# Editing a minibinder against an Asticcacaulis GAF domain-containing protein

Target, a GAF domain-containing protein from Asticcacaulis (possibly one domain of it): MTIVQRNAFFLNAPCEDVAGNALPVLDQLAETLRQSCQLVVCQENTFRVMLQSIPSTAFYVNMPIGMIYQVREDEDGASDQSCQAGQQPNPNLPDVTDVYAPVFHGPKQVALLVSSCVRRRNAPSLEECRTQVTAAAHRLSASLVTHALVA

Starting binder, 65 residues: SESMREEVEKKVKEIVERYEKHGFKVEVEKLFVDEENEEIEVNIKLTMPDGREFELPGKEPVKDF

Predicted structure:
Amino acid sequence: MTIVQRNAFFLNAPCEDVAGNALPVLDQLAETLRQSCQLVVCQENTFRVMLQSIPSTAFYVNMPIGMIYQVREDEDGASDQSCQAGQQPNPNLPDVTDVYAPVFHGPKQVALLVSSCVRRRNAPSLEECRTQVTAAAHRLSASLVTHALVA
Amino acid sequence: SESMREEVEKKVKEIVERYEKHGFKVEVEKLFVDEENEEIEVNIKLTMPDGREFELPGKEPVKDF
Repeated sequence: MTIVQRNAFFLNAPCEDVAGNALPVLDQLAETLRQSCQLVVCQENTFRVMLQSIPSTAFYVNMPIGMIYQVREDEDGASDQSCQAGQQPNPNLPDVTDVYAPVFHGPKQVALLVSSCVRRRNAPSLEECRTQVTAAAHRLSASLVTHALVA
Repeated sequence: SESMREEVEKKVKEIVERYEKHGFKVEVEKLFVDEENEEIEVNIKLTMPDGREFELPGKEPVKDF
């Protein structure tokens, strides 16, 4: 696990509420799936990896913090990936499937939660990965709404 | 054992060949087989035809590799 990458972004992240709430969710998700997991944000029309958690004992896709995340563009220029949960073949790596879900703060999408899942022996099924990624995104979204009630 | 090492090397070769078939330049930058703990440590670097690079690192039990 590369701690230095995470620390650099935590000190300077522009969306601190999302980042702070996201890390424990990402860490748990990465260990559950035994796949790397990323929080992706869109800033000025560019999707970038803001956080990555890596599994402690698994082969994984390394997507360093700051990497431009390539969102699949469909024919009409709209990307279903950026606003809906789902999965798709990774656009660059043939044995990798991206599983993703949107993160919301109220009605506004603020991030995309991604796991780039490598095919390997004894990995969770893609159905399980999709279920877990979607649930993690919902938990993170819920945490962003409820934290404002602490007085 | 030599059997565990040979199995791991065969699996790495299969990964390399699969990515090379898709046009990647593949470099195995680390491959270590810890026979005592039955674990591998690996780093496979992949370079696309357009020059973009990806890494597949990891340390995992041989049984899962």

The site includes the target's stretch from Ser56 to Pro64, part strand and part loop, a loop running from Asn92 to Asp95, and a group of polar loop residues: Arg34, Arg120, Arg121 and Asn122.

All structures and binding effects here are computed, not measured. Each trial makes one edit to the best binder so far, called the reference.

## Trial 1: Val42Ile

Does the Val42Ile variant retain, exceed or fall short of the reference's binding?

Prediction: It retains it. Val42, in the binder's second strand, rests against the target's Phe59, and isoleucine does the same. The extra carbon seems to fit but adds no new contact, so the reference keeps valine.

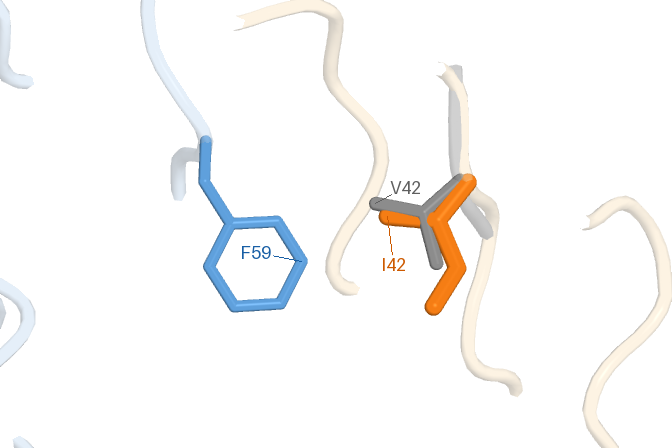
Val42Ile beside target Phe59, with the old side chain gray, the new one orange and the target blue. These views use one predicted model apiece and draw its polar contacts as dashes; only those that persist from model to model count as bonds in the text.

## Trial 2: Phe24Tyr

Does Phe24Tyr tend to improve or spoil binding?

Prediction: It tends to spoil it. The binder's loop residue Phe24 lies against the target's Leu93 and Pro94. Tyrosine gives up that packing for a hydrogen bond to the backbone of target Asn92, apparently a poor exchange on this nonpolar patch. Phenylalanine stays.

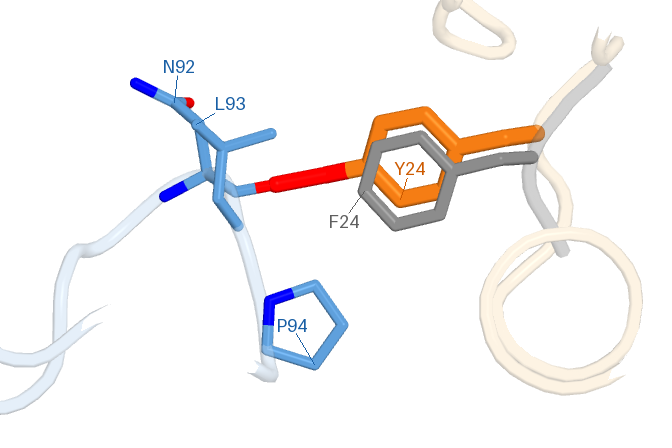
Phe24Tyr with target Asn92, Leu93 and Pro94.

## Trial 3: Glu60Thr

True or false: with Glu60Thr, the binder no longer binds as well as the reference.

Prediction: False; it is expected to bind better. Glu60, in the binder's third strand, forms salt bridges with target Arg34 and Arg120, hydrogen-bonds to the backbone of Phe59 and touches Ala58. Threonine keeps only the Ala58 contact, while binder Val62 gains a backbone hydrogen bond to target Arg121.

Threonine is compact and favors strands, so it may settle this segment well enough to outweigh the lost salt bridges. Glu60Thr is carried forward.

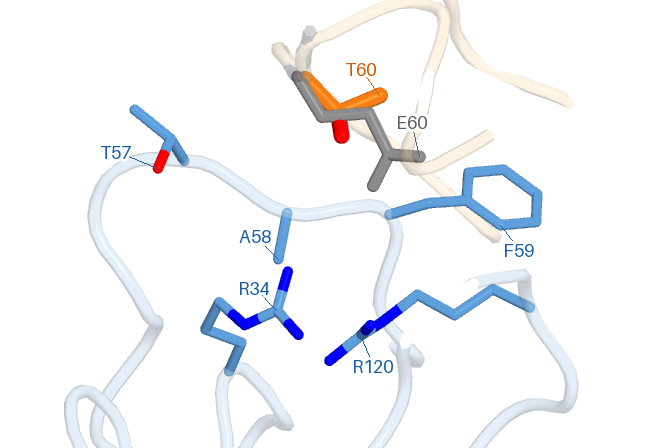
Glu60Thr with target Arg34, Thr57, Ala58, Phe59 and Arg120.

## Trial 4: Lys59Pro

True or false: Lys59Pro strengthens binding.

Prediction: False; modelled binding gets much weaker. Binder Lys59, in the third strand, pairs backbone to backbone with target Ala58. The proline variant cannot be placed reliably on the target. Proline has no amide hydrogen and restricts the backbone, so it probably disrupts the pairing. The edit is dropped.

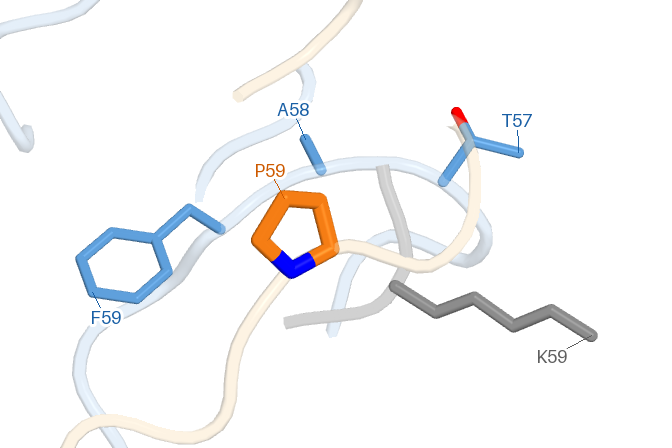
Lys59Pro with target Thr57, Ala58 and Phe59.

## Trial 5: Leu56Val

True or false: compared with the reference, Leu56Val changes binding very little.

Prediction: False; computed binding deteriorates sharply. Leu56 reaches from the binder's third strand to the target's Phe59 and Val61. With valine, the bound arrangement becomes uncertain. Valine is also hydrophobic but may be too short to fill this space. Leucine stays.

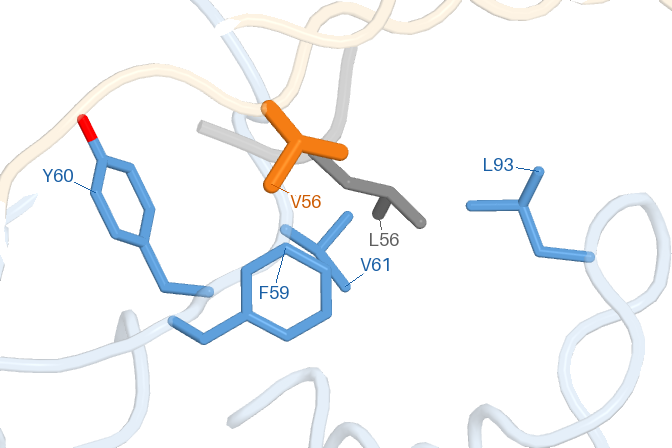
Leu56Val laid onto the reference's pose, with target Phe59, Tyr60, Val61 and Leu93.

## Trial 6: Tyr19Phe

Is the Tyr19Phe variant worth pursuing for binding?

Prediction: No, it is predicted to bind far worse than this reference. Tyr19, in the binder's first helix, contacts target Leu93 and Pro94 and hydrogen-bonds to the Pro94 backbone. Phenylalanine lacks the hydroxyl and keeps only the packing against Pro94. Losing both the bond and the Leu93 contact may account for the drop. Tyrosine stays.

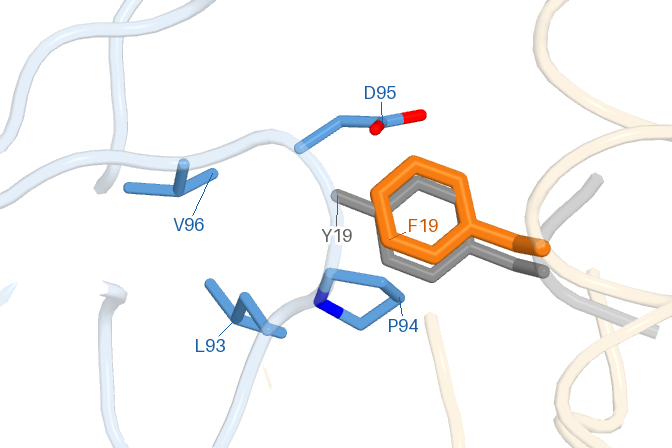
Tyr19Phe with target Leu93, Pro94, Asp95 and Val96.

## Trial 7: Arg52Glu

Does the Arg52Glu variant match, exceed or fall short of the reference's binding?

Prediction: It falls far short. Arg52, in the binder's third strand, hydrogen-bonds to target Asn92. Glutamate finds no lasting partner on the target, and binder Ile15 also loses contact with target Phe59. The shorter, oppositely charged side chain may therefore disturb more than its own bond. The edit is dropped.

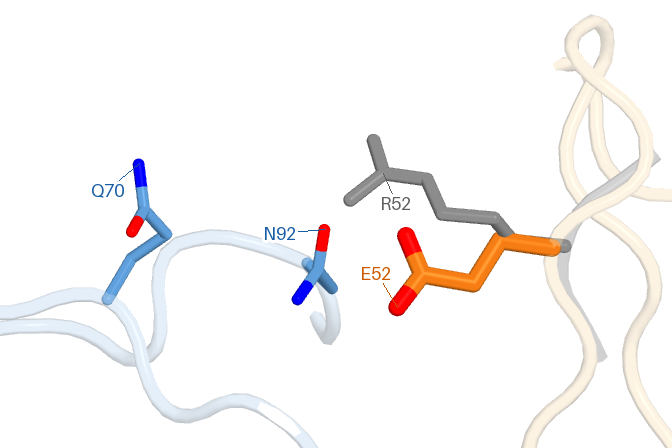
Arg52Glu with target Gln70 and Asn92.

## Trial 8: Leu56Glu

Is Leu56Glu likely to improve or spoil binding?

Prediction: It is likely to spoil it badly. Leucine's packing against target Phe59 and Val61 gives way to a complex with no dependable arrangement. Burying a charge between these nonpolar residues is probably costly. Together with the valine result, this suggests that both shape and hydrophobicity matter, and leucine stays.

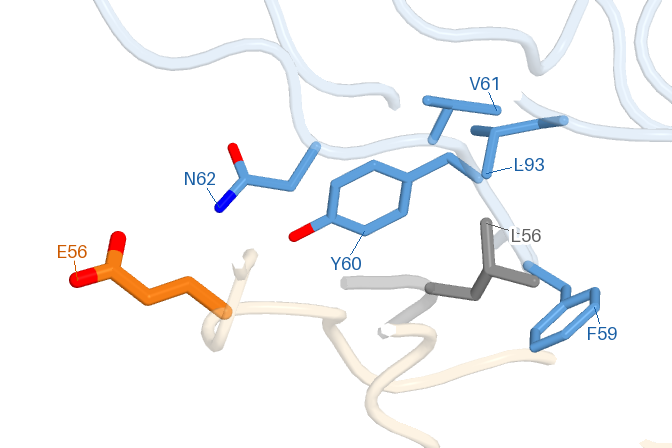
Leu56Glu laid onto the reference's pose, with target Phe59, Tyr60, Val61, Asn62 and Leu93.

## Trial 9: Phe65Trp

True or false: with Phe65Trp, the binder no longer holds the target as well as the reference does.

Prediction: True, it is expected to bind far less well. Phe65, the binder's last residue, sits against target Phe59, which tryptophan only grazes. Binder Ile15 also loses that contact, and target Arg121 loses its salt bridge to binder Glu7 and its hydrogen bond to binder Val62. The larger ring may push the surrounding interface out of place. The edit is dropped.

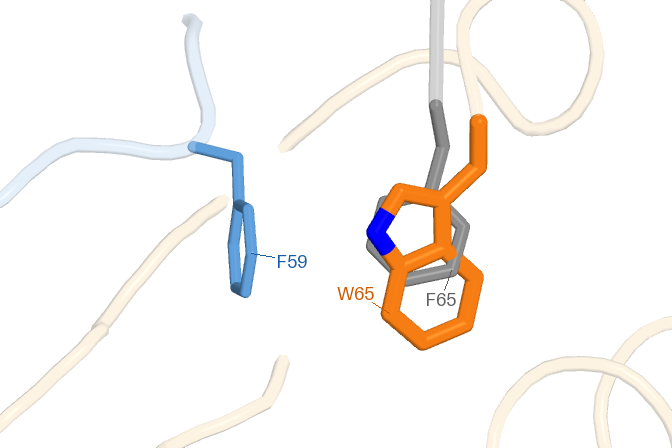
Phe65Trp with target Phe59.

## Trial 10: Pro57Ala

True or false: Pro57Ala strengthens binding.

Prediction: True, modelled binding improves greatly. Pro57, in the binder's third strand, pairs with the backbone of target Tyr60 and touches both Tyr60 and Asn62. Alanine keeps the pairing and the Tyr60 contact. Binder Glu55 now packs against target Asn62 and binder Phe54 against target Met63, although binder Ile44 leaves target Phe59.

Removing proline's constraint plausibly lets the strand lie more naturally along the target. Pro57Ala joins Glu60Thr in the reference.

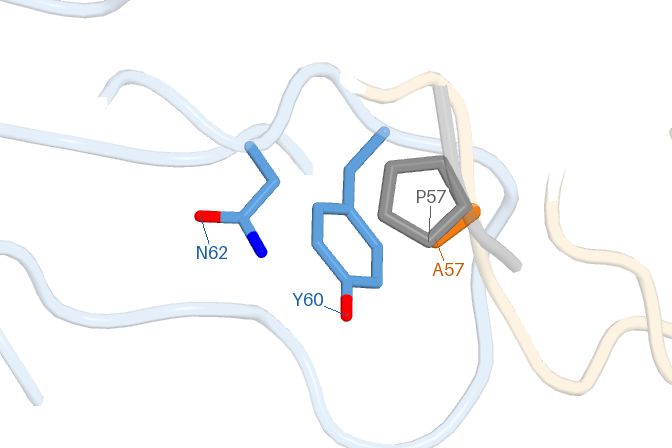
Pro57Ala with target Tyr60 and Asn62.

## Trial 11: Lys63Ser

True or false: compared with the reference, Lys63Ser changes binding very little.

Prediction: True. The binder's loop residue Lys63 makes a backbone hydrogen bond to target Arg121, whereas serine only brushes Arg121 and Asn122. That bond appears dispensable, and the reference is unchanged.

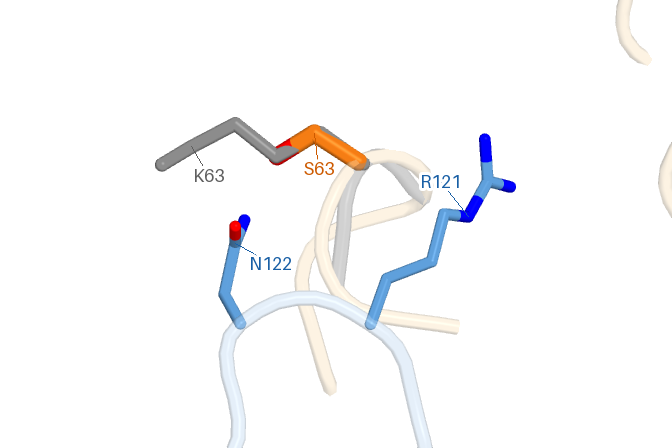
Lys63Ser with target Arg121 and Asn122.

## Trial 12: Pro61Asn

Is the Pro61Asn variant worth pursuing?

Prediction: Not for binding, which is predicted to stay about the same. Pro61, at the end of the binder's third strand, only skims target Arg34 and Thr57. Asparagine makes no stable contact, and binder Lys63 loses its bond to target Arg121. Replacing a proline evidently does not help everywhere, and this one stays.

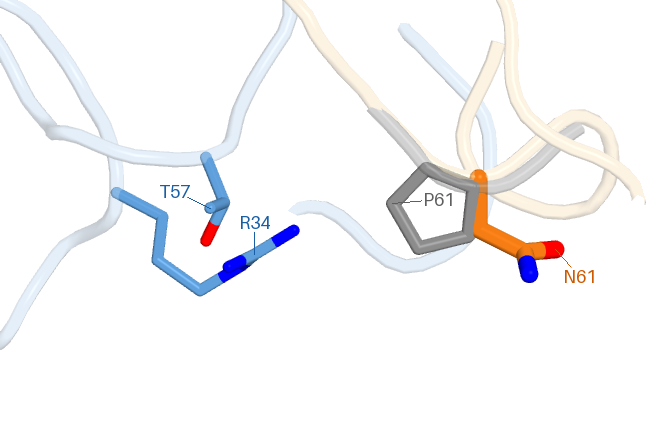
Pro61Asn with target Arg34 and Thr57.

## Trial 13: Lys63Asp

Does the Lys63Asp variant retain, exceed or fall short of the reference's binding?

Prediction: It retains it. This binder residue's backbone hydrogen bond moves from target Arg121 to Asn122. A negative charge near an arginine might seem attractive, but no salt bridge forms. The reference keeps lysine.

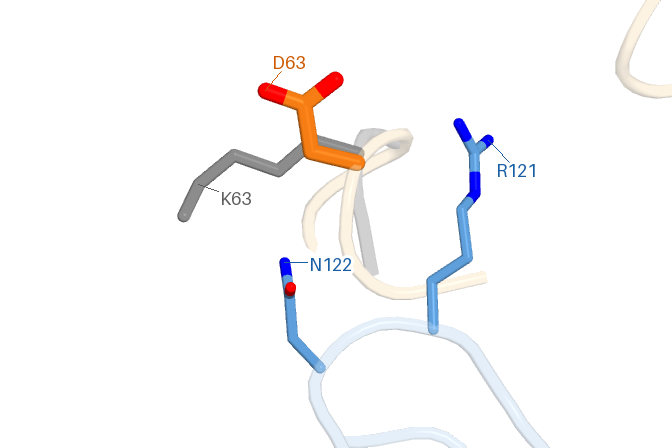
Lys63Asp with target Arg121 and Asn122.

## Trial 14: Asp64Trp

Does Asp64Trp tend to improve or spoil binding?

Prediction: It seems to do neither. Asp64, in the binder's closing loop, forms a salt bridge with target Arg34 and a hydrogen bond with Asn122. Tryptophan lies against both instead, and binder Lys63 loses its bond to target Arg121. The new packing may roughly offset the lost polar contacts. Aspartate stays.

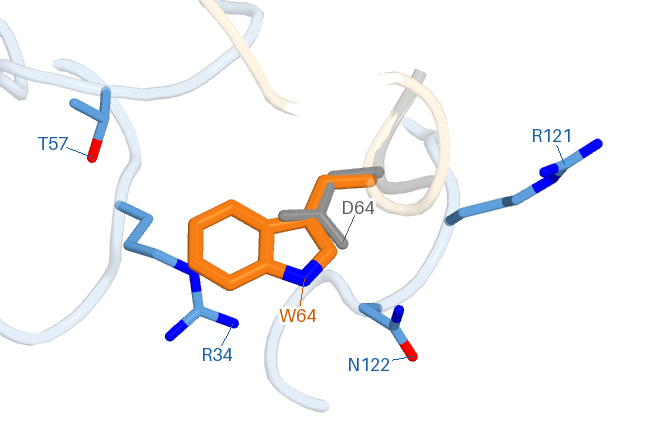
Asp64Trp with target Arg34, Thr57, Arg121 and Asn122.

## Trial 15: Tyr19Phe

True or false: with Tyr19Phe added to the reference that now carries Ala57, the binder no longer binds as well.

Prediction: False; it is expected to bind about as well. The hydrogen bond to target Pro94 disappears again, and binder Glu55 loses its packing against target Asn62, but this time the ring stays against both Leu93 and Pro94 of the target. The hydroxyl may be expendable while that packing holds, so an edit's effect can depend on the rest of the design. Tyrosine stays.

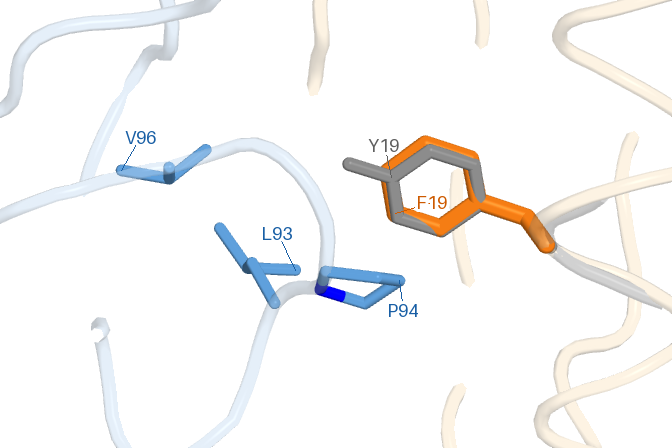
Tyr19Phe with target Leu93, Pro94 and Val96.

## Trial 16: Thr60Trp

True or false: Thr60Trp strengthens binding.

Prediction: False; computed binding gets far weaker. Binder Thr60 fits against target Ala58, while the tryptophan variant has no trustworthy placement on the target. The bulky ring probably crowds a spot that accepts glutamate and suits threonine better. The edit is dropped.

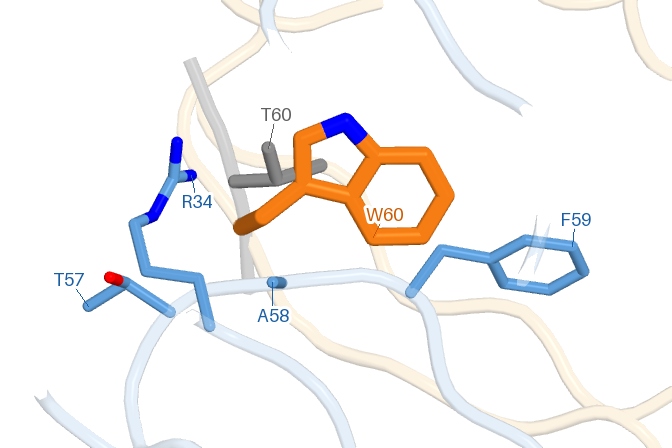
Thr60Trp with target Arg34, Thr57, Ala58 and Phe59.

## Trial 17: Glu55Asp

True or false: compared with the reference, Glu55Asp makes little difference to binding.

Prediction: True. Glu55, in the binder's third strand, meets target Asn62 through backbone pairing, a further hydrogen bond and packing. The shorter aspartate keeps both bonds and loses only the packing, which seems to matter little. The reference keeps glutamate.

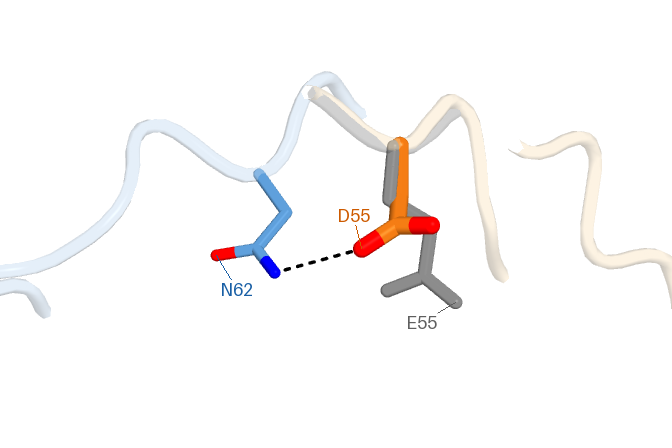
Glu55Asp with target Asn62.

## Trial 18: His22Asn

Is the His22Asn variant worth pursuing?

Prediction: Not for binding, which is modelled as essentially unchanged. His22, in the binder's first helix, touches target Pro94, and so does asparagine, suggesting that this contact needs no ring. Binder Glu55 loses its packing against target Asn62 at no evident cost. Histidine stays.

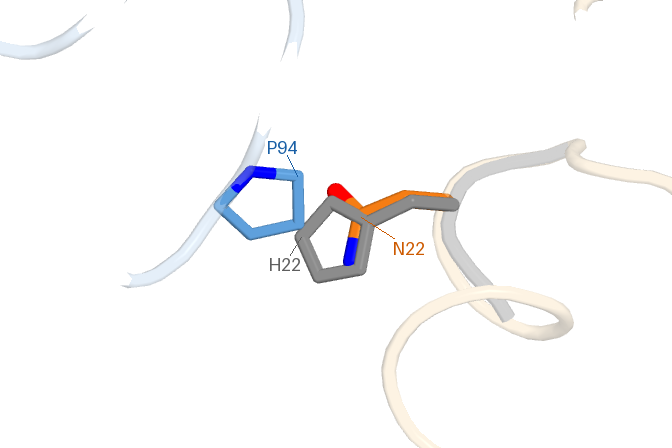
His22Asn with target Pro94.

## The final design: Pro57Ala with Glu60Thr

The best design carries Pro57Ala and Glu60Thr. It is predicted to bind far better than the starting binder, and its interface is modelled with confidence.

Final binder: SESMREEVEKKVKEIVERYEKHGFKVEVEKLFVDEENEEIEVNIKLTMPDGREFELAGKTPVKDF

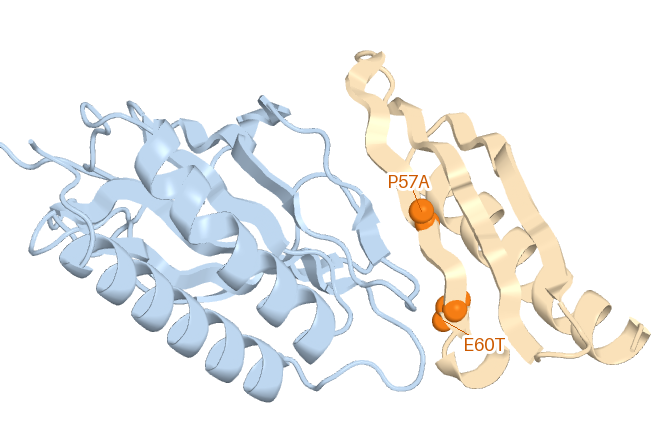
The final complex, with the target pale blue, the binder pale orange and the changed side chains, Ala57 and Thr60, as orange spheres.

## What does this target want from a binder?

The predictions favor a binder strand whose positions 55, 57 and 59 pair with the backbone of target Asn62, Tyr60 and Ala58. Both gains come from this strand, with alanine at 57 and compact threonine at 60, even though threonine gives up salt bridges.

They also favor well-fitted nonpolar side chains around the strand. Binder Leu56 and Phe65 meet target Phe59, joined by Ile15 and either valine or isoleucine at 42. Aromatic rings at binder positions 19, 24 and 54 cover target Leu93 and its neighbors. At 19, tyrosine is the safer choice, since phenylalanine matches it only in the design carrying Ala57.

The predictions argue against proline at binder positions 57 and 59, valine or glutamate at 56, tryptophan at 60 or 65, tyrosine at 24, and glutamate in place of Arg52. Binder positions 22, 42, 55, 61, 63 and 64 tolerate the replacements tried, with no clear gain in predicted binding.